Mutating a nanobody against a peptidylprolyl isomerase

The starting design is a 115-residue nanobody that sits against its target, a peptidylprolyl isomerase, with all three CDR loops engaged. Every structure and binding effect described here is computed, not measured.

Target: MGVEIETLTPGDGRTFPKKGQRVVVHYVGTLADGKVFDSSRSRGKPFKFKIGHQEVIRGWEEGVAQMSVGQRAKLICSPDYAYGSKGHPGVIPPNATLTFDVDPELC

Starting design: QVQLQESGGGLVQAGGSLRLSCAASGSDIDDYYITWYRQAPGKQREWVATMYALGDIVYASSVEGRFTLSRDNAKNTVYLQMNSLKPEDTAVYYCNLAKMRLEYWGQGTQVTVSS

Co-folded model of the target and the binder:
């Protein structure tokens, strides 16, 4: 499936973000070898985006949409749910599976 | 909206140096992956260097040891110091900021290295 969700902290199981909702997240992103390539925590501020507006990779669009209030999870994103065969030169290699420890402040 | 403006290009003799600047507005540059690309006439755009969000820097092998990428968060500006320039470094240099599917480009600055 393009994104696997591994729950670290359960949410309420009933309150989910809606399309267009602004989501505020802390996250740590790692490559398959465990190298951290990005972290909102190292910058000391969260990342914000509107879910459903294609501001984030597909793994986040679909994965965060399935997370309920209070939930923290790892999102394991296959390449076509991340940066695909292009990757991002110097940052994300081609065909990379990315893992994100995502801690959103939903609603 | 994030906007980028490159500057610092020009004509320089081989062996010389230039410092390119990329000034950003509309967001903090430390939120993004910061990349320089270059494009010579009739060629595909070539990756030059990237600063990761964590501050690690990776250079293309063709420029490693000659180019240095840095940033000044107080001025919201990225710099590319280019030393030991060669004629093959002649290109339009583009600043790029990227985060997830968000991506912003400057209009580019011309660097011409004469023999």
């Amino acid at each position: 499936m393009g994104v696997e969700i591994e729950t670290l902290t359960p949410g309420d199981g009933r309150t989910f973000p809606k399309k267009g909702q602004r989501v505020v997240v802390h996250y740590v992103g790692t490559l398959a070898d465990g190298k951290v390539f990005d972290s909102s925590r190292s910058r000391g501020k969260p990342f914000k985006f509107k879910i459903g507006h294609q501001e984030v990779i597909r793994g986040w669009e679909e994965g965060v949409a399935q997370m309920s209030v209070g939930q923290r999870a790892k999102l394991i994103c296959s390449p076509d749910y991340a940066y695909g065969s292009k990757g991002h030169p110097g940052v994300i290699p081609p065909n990379a599976t990315l893992t994100f420890d995502v801690d959103p402040e939903l609603c | 909206q994030v906007q980028l403006q490159e500057s610092g290009g020009g004509l320089v003799q081989a062996g010389g140096s230039l410092r390119l600047s990329c000034a950003a507005s509309g967001s903090d540059i430390d939120d993004y992956y910061i990349t320089w690309y270059r494009q010579a006439p009739g060629k595909q755009r070539e990756w030059v260097a990237t600063m990761y969000a964590l501050g690690d820097i990776v250079y293309a092998s063709s420029v490693e040891g000659r180019f240095t990428l840095s940033r000044d968060n107080a001025k919201n500006t990225v710099y590319l110091q280019m030393n030991s320039l060669k004629p093959e470094d002649t290109a339009v240099y583009y600043c790029n900021l990227a985060k997830m599917r968000l991506e912003y480009w400057g209009q580019g600055t011309q660097v011409t290295v004469s023999s």

Numbering runs sequentially along each chain, without an antibody scheme. In CDR3, M100 reaches into a hydrophobic pocket formed by target F47, V56, I57, W60 and F100, and its backbone hydrogen-bonds to target Y83. Its neighbour R101 pairs backbone to backbone with target E55. In CDR1, D28, D30 and D31 face a basic patch, target R43 and K45. Binder Y33, W47, T50 and Y52 gather around the target loop running from H88 to V91. Each variant is made from the working design, meaning the best so far.

We begin with D30->Y and D56->E. D30 forms a salt bridge with target K45, while D56 has no steady partner. The predicted interaction is essentially unaffected, so the starting design stays. Y30 lies against target R43, which may make up for the lost bridge.

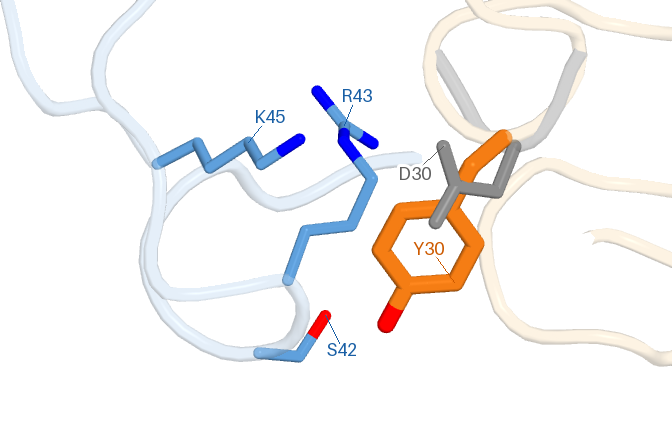
D30->Y near target S42, R43 and K45, with the old side chain gray, the new one orange and target residues blue. In every panel, a dashed line is a polar contact in that particular model; the text follows the consensus of the predictions, so the two can differ.

Next come Y33->W, T50->A, L54->D and K99->N. Y33 hydrogen-bonds to target D38, and T50 to the backbone of target P89. L54 touches target V36, and K99 lies on target F47, near the like charge of R43. In the model this looks like neither a better nor a worse binder, and it is not kept. W33 retains the hydrogen bond and also reaches target F37, Y83 and I92, but A50 loses its bond, and D54 and N99 only graze the surface. Gains and losses may cancel.

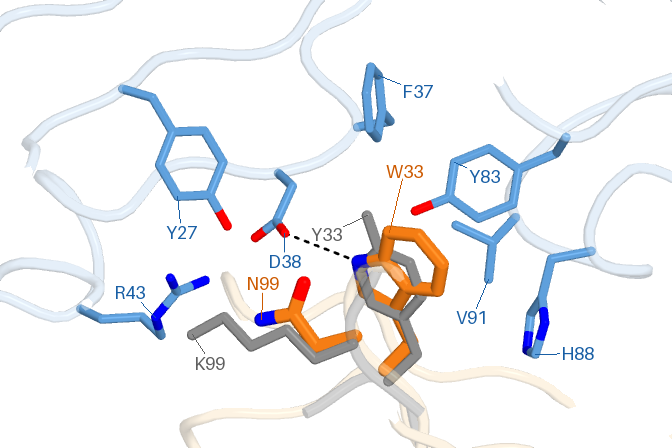
Y33->W and K99->N among target F37, D38, R43, Y83 and H88.

D30->I, Y33->T, T50->F and M100->Y replace the partners of target K45, D38 and P89, along with the pocket methionine. Predicted binding is judged far worse than the working design's. No reliable pose emerges, so contacts cannot tell us which mutation is responsible.

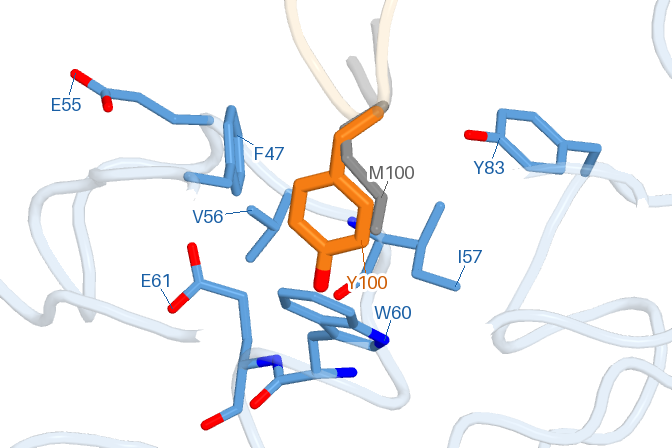
M100->Y, laid onto the earlier design's pose, with target F47, V56, I57, W60 and Y83.

D30->W, Y33->I, L54->V and A98->Y change residues touching target K45, D38, V36 and H88, respectively. Carrying these, the nanobody is predicted to be a weaker binder. Its placement is uncertain, though losing the aromatic ring at 33 is one plausible cost.

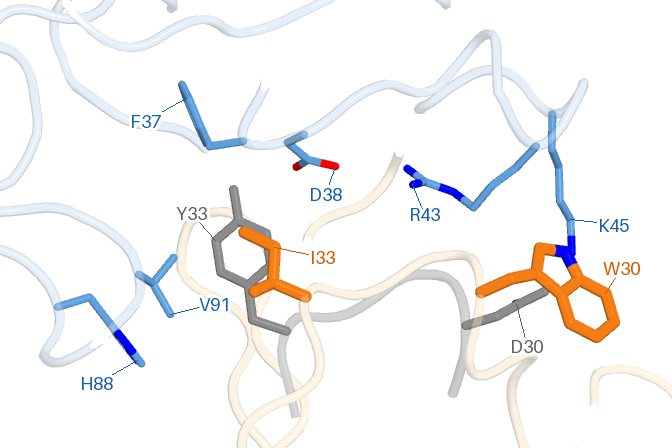
Y33->I and D30->W near target F37, D38, R43, K45 and H88.

D31->Y and R101->F exchange two charges for rings. D31 bridges to target R43 and K45, and R101 runs along target Q54 to I57. The pair destabilizes the modelled complex. There is no dependable pose, but both original charges suited their surroundings, so either may be missed.

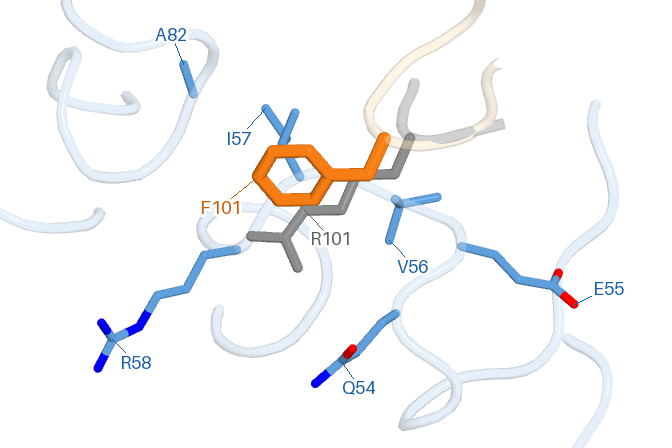
R101->F beside target Q54, E55, V56 and I57.

M100->L and R101->Y alter the pocket residue and its neighbour on target E55. This sequence is predicted to bind far more loosely. The model cannot place it with confidence, which suggests that hydrophobic bulk alone is not enough at these two positions.

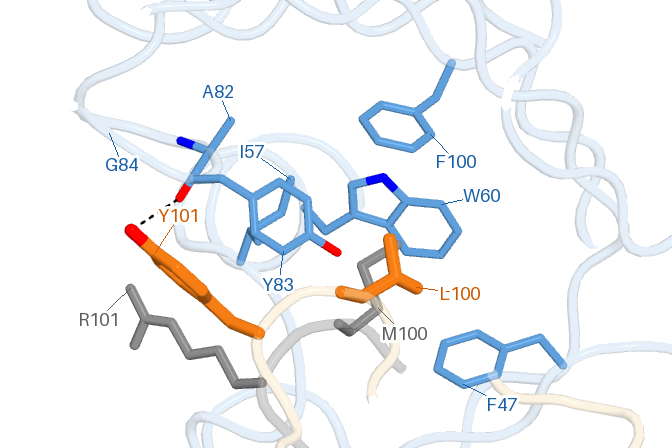
M100->L and R101->Y with target F47, I57, W60, Y83 and F100.

D30->S and Y33->F remove the carboxylate that pairs with target K45 and the hydroxyl from the tyrosine that hydrogen-bonds to target D38. The predicted interaction benefits greatly, and this becomes the working design. F33 keeps contact with target D38, H88 and V91 and adds F37, while S30 only brushes the basic patch. Elsewhere, binder T35 gains a hydrogen bond to target H88, and R101 stops packing against target E55. A plain phenyl ring may settle better among these largely nonpolar neighbours, although the two mutations are not separated.

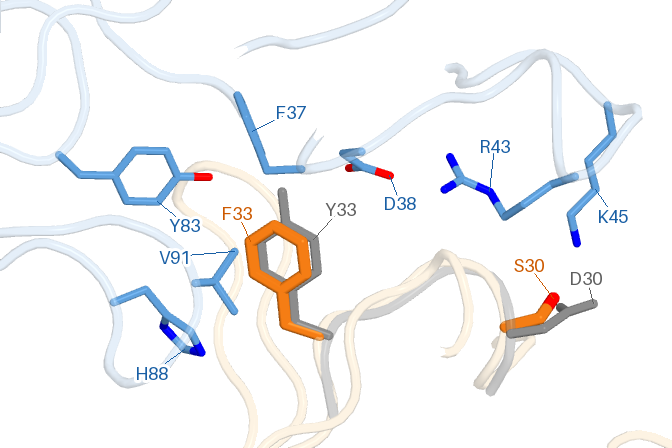
Y33->F and D30->S with target F37, D38, K45, H88 and V91.

A53->S and V58->F change two light contacts, A53 with target D38 and R43, and V58 with target G90. In the model this looks like a worse binder than the working design. S53 hydrogen-bonds to both its neighbours, but F58 makes little contact and binder Y52 loses its packing against target G90. The large ring at 58 may disturb that edge of the interface.

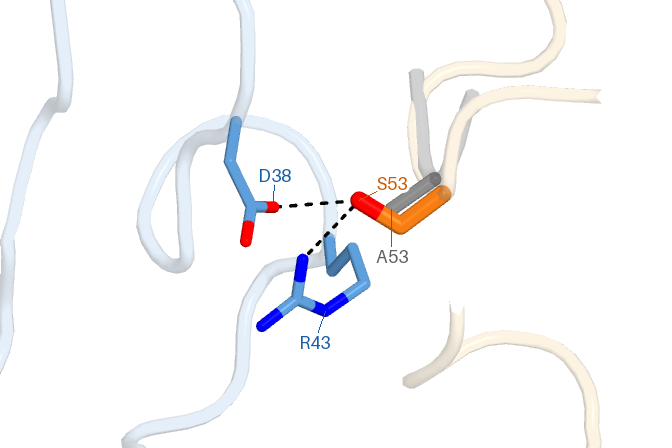
A53->S beside target D38 and R43.

L54->Q, M100->Y, R101->L and L102->R come together. L54 rests on target V36, D38 and S39, while the CDR3 residues occupy the pocket and the stretch around target E55. Computed binding is judged far worse. No pose is trustworthy, though a rigid, polar-tipped tyrosine could be a poor substitute for flexible methionine.

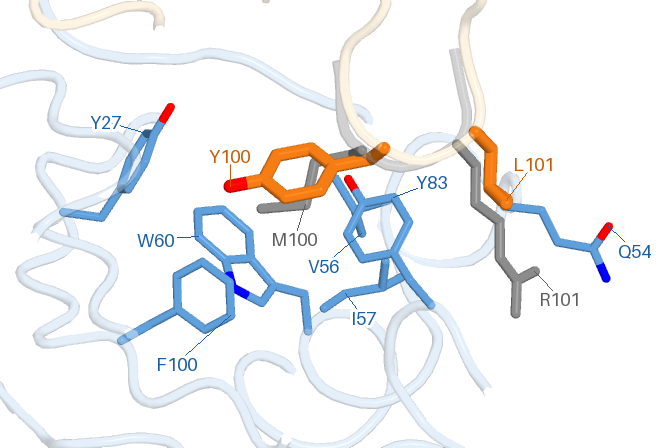
M100->Y and R101->L with target Q54, V56, I57, W60 and Y83.

D28->E, D31->Q, V58->L and L102->G alter both remaining salt-bridge partners of target K45, plus contacts with target G90 and E55. With these, the nanobody is expected to be a much weaker binder. It has no settled pose. Neutralizing position 31 and removing the side chain at 102 are both plausible costs.

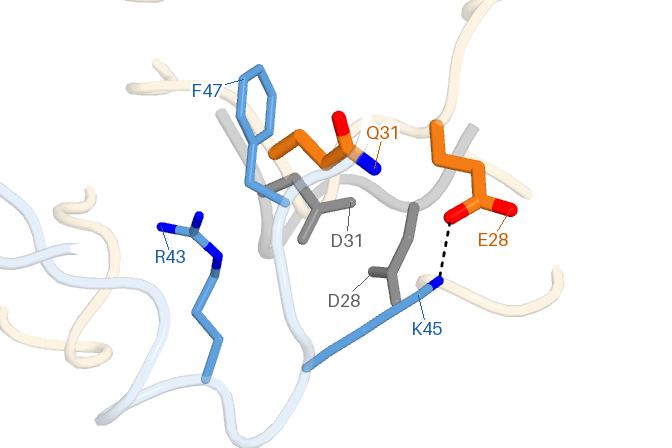
D31->Q and D28->E near target R43, K45 and F47.

Then come Y52->F, L54->V, V58->F and R101->F. Y52 hydrogen-bonds to the backbone of target G90, which V58 skims, L54 lies by target V36, and R101 hydrogen-bonds to target Q54 and E55. The set strongly destabilizes the predicted complex, leaving a geometry too uncertain to explain why.

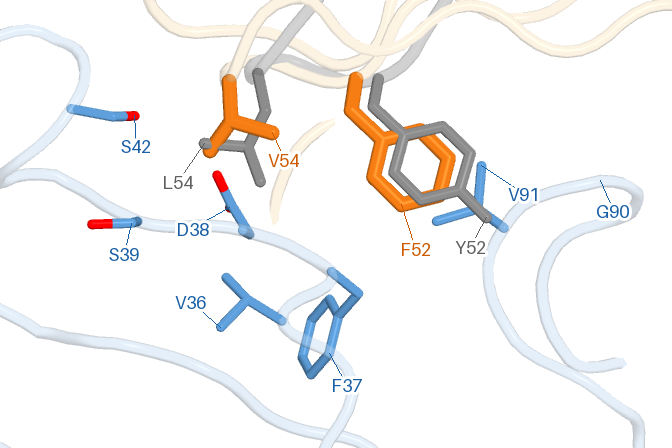
Y52->F and L54->V with target V36, F37, D38, G90 and V91.

Y52->K is made alone. Besides its hydrogen bond, the tyrosine presses against target K35, F37, G90 and V91. The new sequence is predicted to bind more tightly and becomes the working design. K52 packs only against target V91 and sits near the like charge of target K35, so its own contacts do not explain the gain. Binder R101 regains its packing against target E55, hinting that removing the large ring lets the nanobody settle differently.

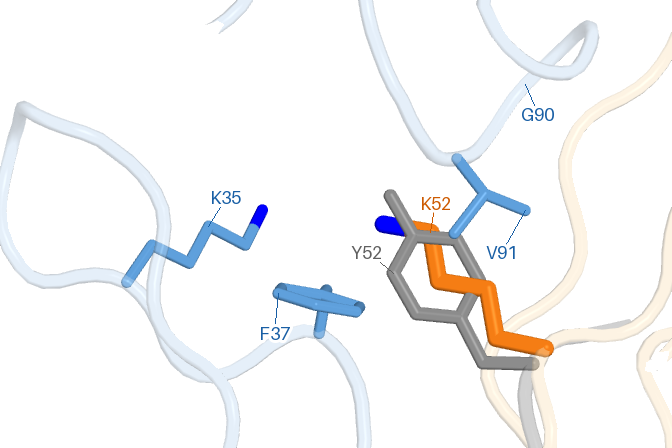
Y52->K beside target K35, F37, G90 and V91.

D56->E and K99->R lengthen two side chains while keeping their charges. D56 is unengaged, whereas K99 now hydrogen-bonds to target Y27, bridges to D38 and lies on F47. The modelled interaction is about unchanged, and the variant is set aside. E56 gains a salt bridge to target K35, while R99 keeps only the F47 contact, perhaps an even trade.

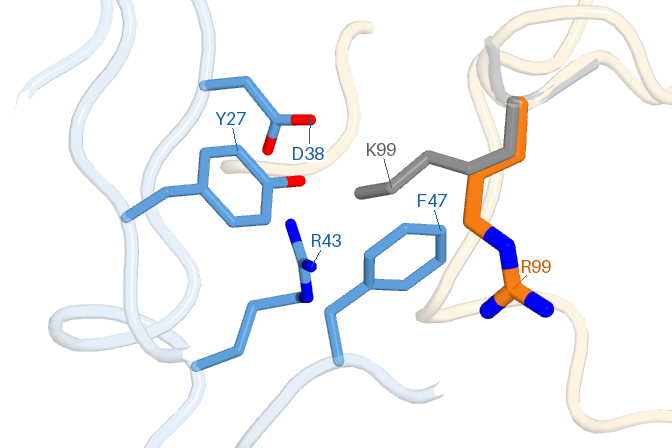
K99->R with target Y27, D38, R43 and F47.

F33->S, L54->P, M100->F and R101->S replace the ring against target F37 and H88, the leucine on target V36, the pocket residue and the partner of target E55. The prediction makes this look like a far worse binder. No clear pose survives, plausibly because several central contacts change at once.

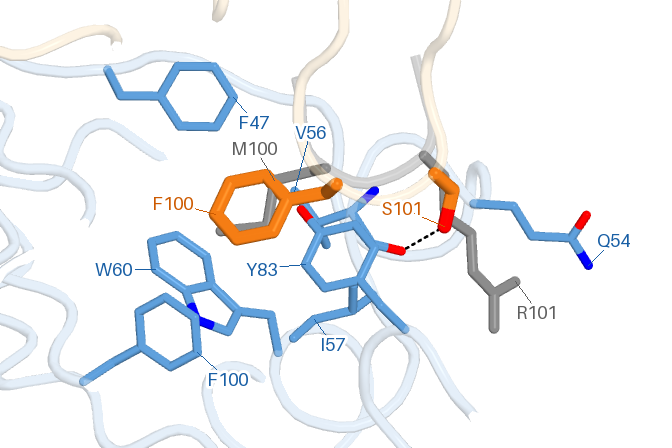
M100->F and R101->S with target F47, Q54, V56, W60 and Y83.

K52->H replaces the lysine lying on target V91 near K35. Its predicted binding is judged about equivalent, so lysine stays. H52 keeps the V91 contact and restores the hydrogen bond to the backbone of target G90. Since tyrosine also made that bond, it probably counts for little.

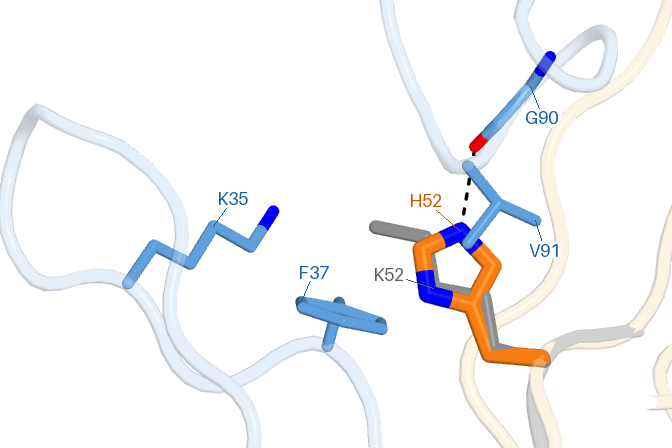
K52->H beside target K35, F37, G90 and V91.

A53->S, D56->E, A98->L and K99->R are combined. A53 grazes target D38 and R43, D56 is free, A98 just reaches target H88, and K99 engages target Y27, D38 and F47. Carrying these, the nanobody is predicted to be a stronger binder, and all four enter the working design. S53 hydrogen-bonds to target D38 and R43, L98 packs against target H88, R99 rests on target F47, and E56 finds no steady partner. Binder R101 again loses its packing against target E55. Because the mutations at 56 and 99 were neutral as a pair, S53 and L98 are the likelier contributors, but neither is isolated, and S53 earlier appeared in a losing variant.

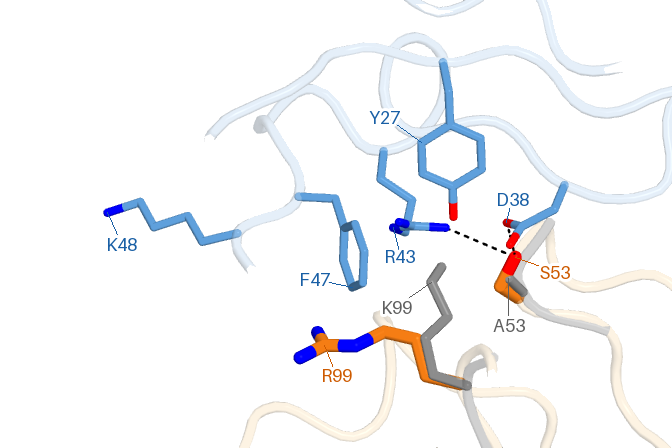
K99->R and A53->S with target Y27, D38, R43 and F47.

M100->I and R101->Y change the pocket residue and the arginine along target Q54, V56 and I57. They greatly destabilize the computed complex. I100 touches target Y27, F47 and V56 but no longer reaches I57, W60 or F100, and Y101 touches only target I57. The backbone bonds to target Y83 and E55 go, as does the bridge from binder D31 to target R43. The shorter, branched isoleucine seems to underfill the pocket, though the tyrosine may share the blame.

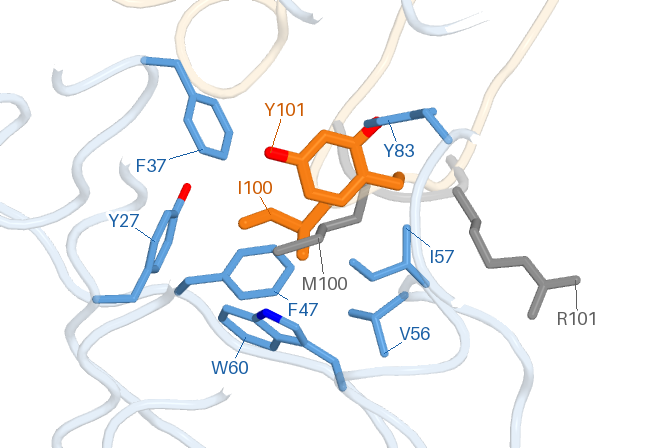
M100->I and R101->Y with target Y27, F47, V56, I57 and W60.

R99->Y and L102->F put rings in place of the residues on target F47 and E55. This sequence is expected to bind much more loosely. Both rings reach target F47, and Y99 hydrogen-bonds to target R43. However, binder D31 loses its bridge to that arginine and F33 comes off target F37, so the new contacts may displace more valuable ones.

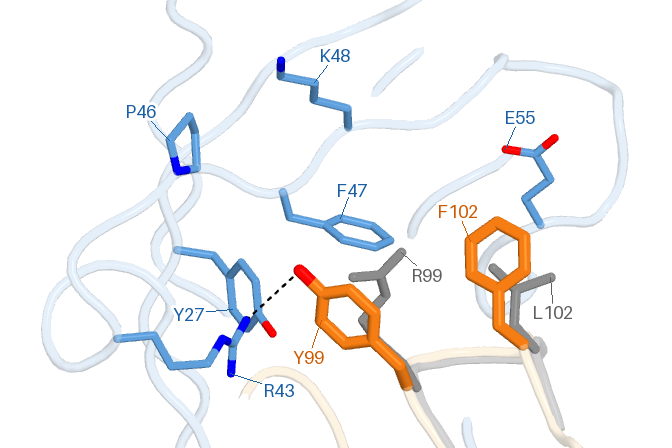
R99->Y and L102->F with target R43, F47, K48 and E55.

F33->Y, L54->V, V58->I and R101->L follow. F33 sits among target F37, D38, H88 and V91, L54 makes only glancing contacts, V58 rests on target G90, and R101 lies along target Q54, V56 and I57. The predicted interaction suffers badly. V54 gains packing and L101 keeps the backbone bond to target E55, but loses Q54. Y33 bonds to the backbone of target F37 and leaves H88, while binder T35, Y37 and K52 all lose contacts with the target's H88 loop. That loosened grip may explain much of the drop.

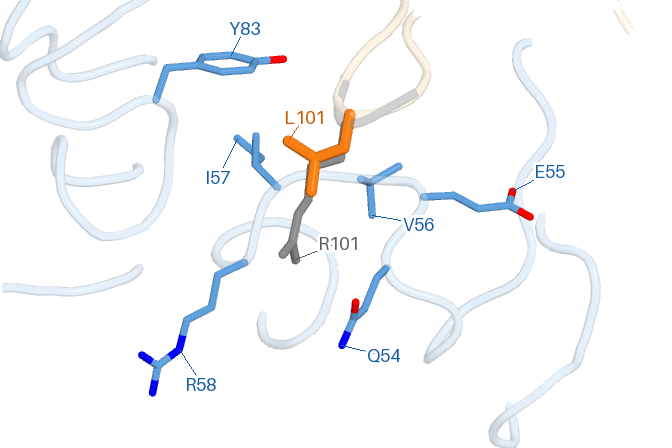
R101->L beside target Q54, E55, V56 and I57.

The best design overall carries D30->S, Y33->F, Y52->K, A53->S, D56->E, A98->L and K99->R. It is predicted to bind far better than the start, with a confidently modelled interface.

Final design: QVQLQESGGGLVQAGGSLRLSCAASGSDISDYFITWYRQAPGKQREWVATMKSLGEIVYASSVEGRFTLSRDNAKNTVYLQMNSLKPEDTAVYYCNLLRMRLEYWGQGTQVTVSS

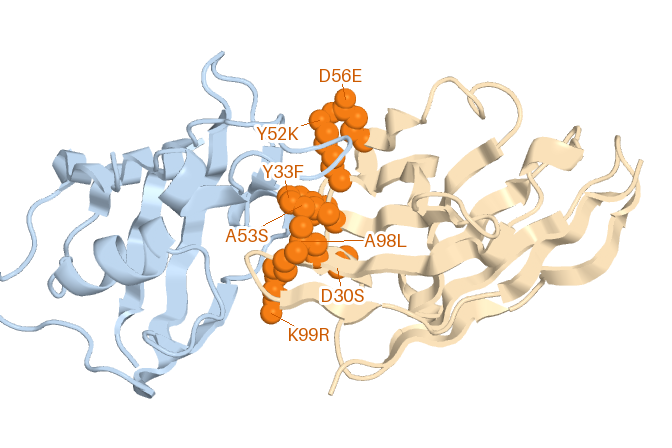
The final complex, with the target pale blue, the binder pale orange and side chains that differ from the start as orange spheres.

Against this target, the predictions favor a flexible methionine at binder position 100 to fill the hydrophobic pocket, followed by R101 and L102 along the stretch around target E55. They also favor aspartates at 28 and 31 facing the target's basic patch, while the charge at 30 is dispensable. Every variant that changes one of these five retained residues fares worse, although none changes one alone.

Around the target's H88 loop, the preferred combination is an aromatic ring at binder position 33, phenylalanine in the best design, with leucine at 98 and lysine or histidine rather than tyrosine at 52. A small hydroxyl at 53 can reach target D38 and R43. The things to avoid are rings or branched side chains at 100, loss of the arginine at 101 or the ring at 33, and added contacts that come at the expense of the D31 salt bridges or the hold on that loop.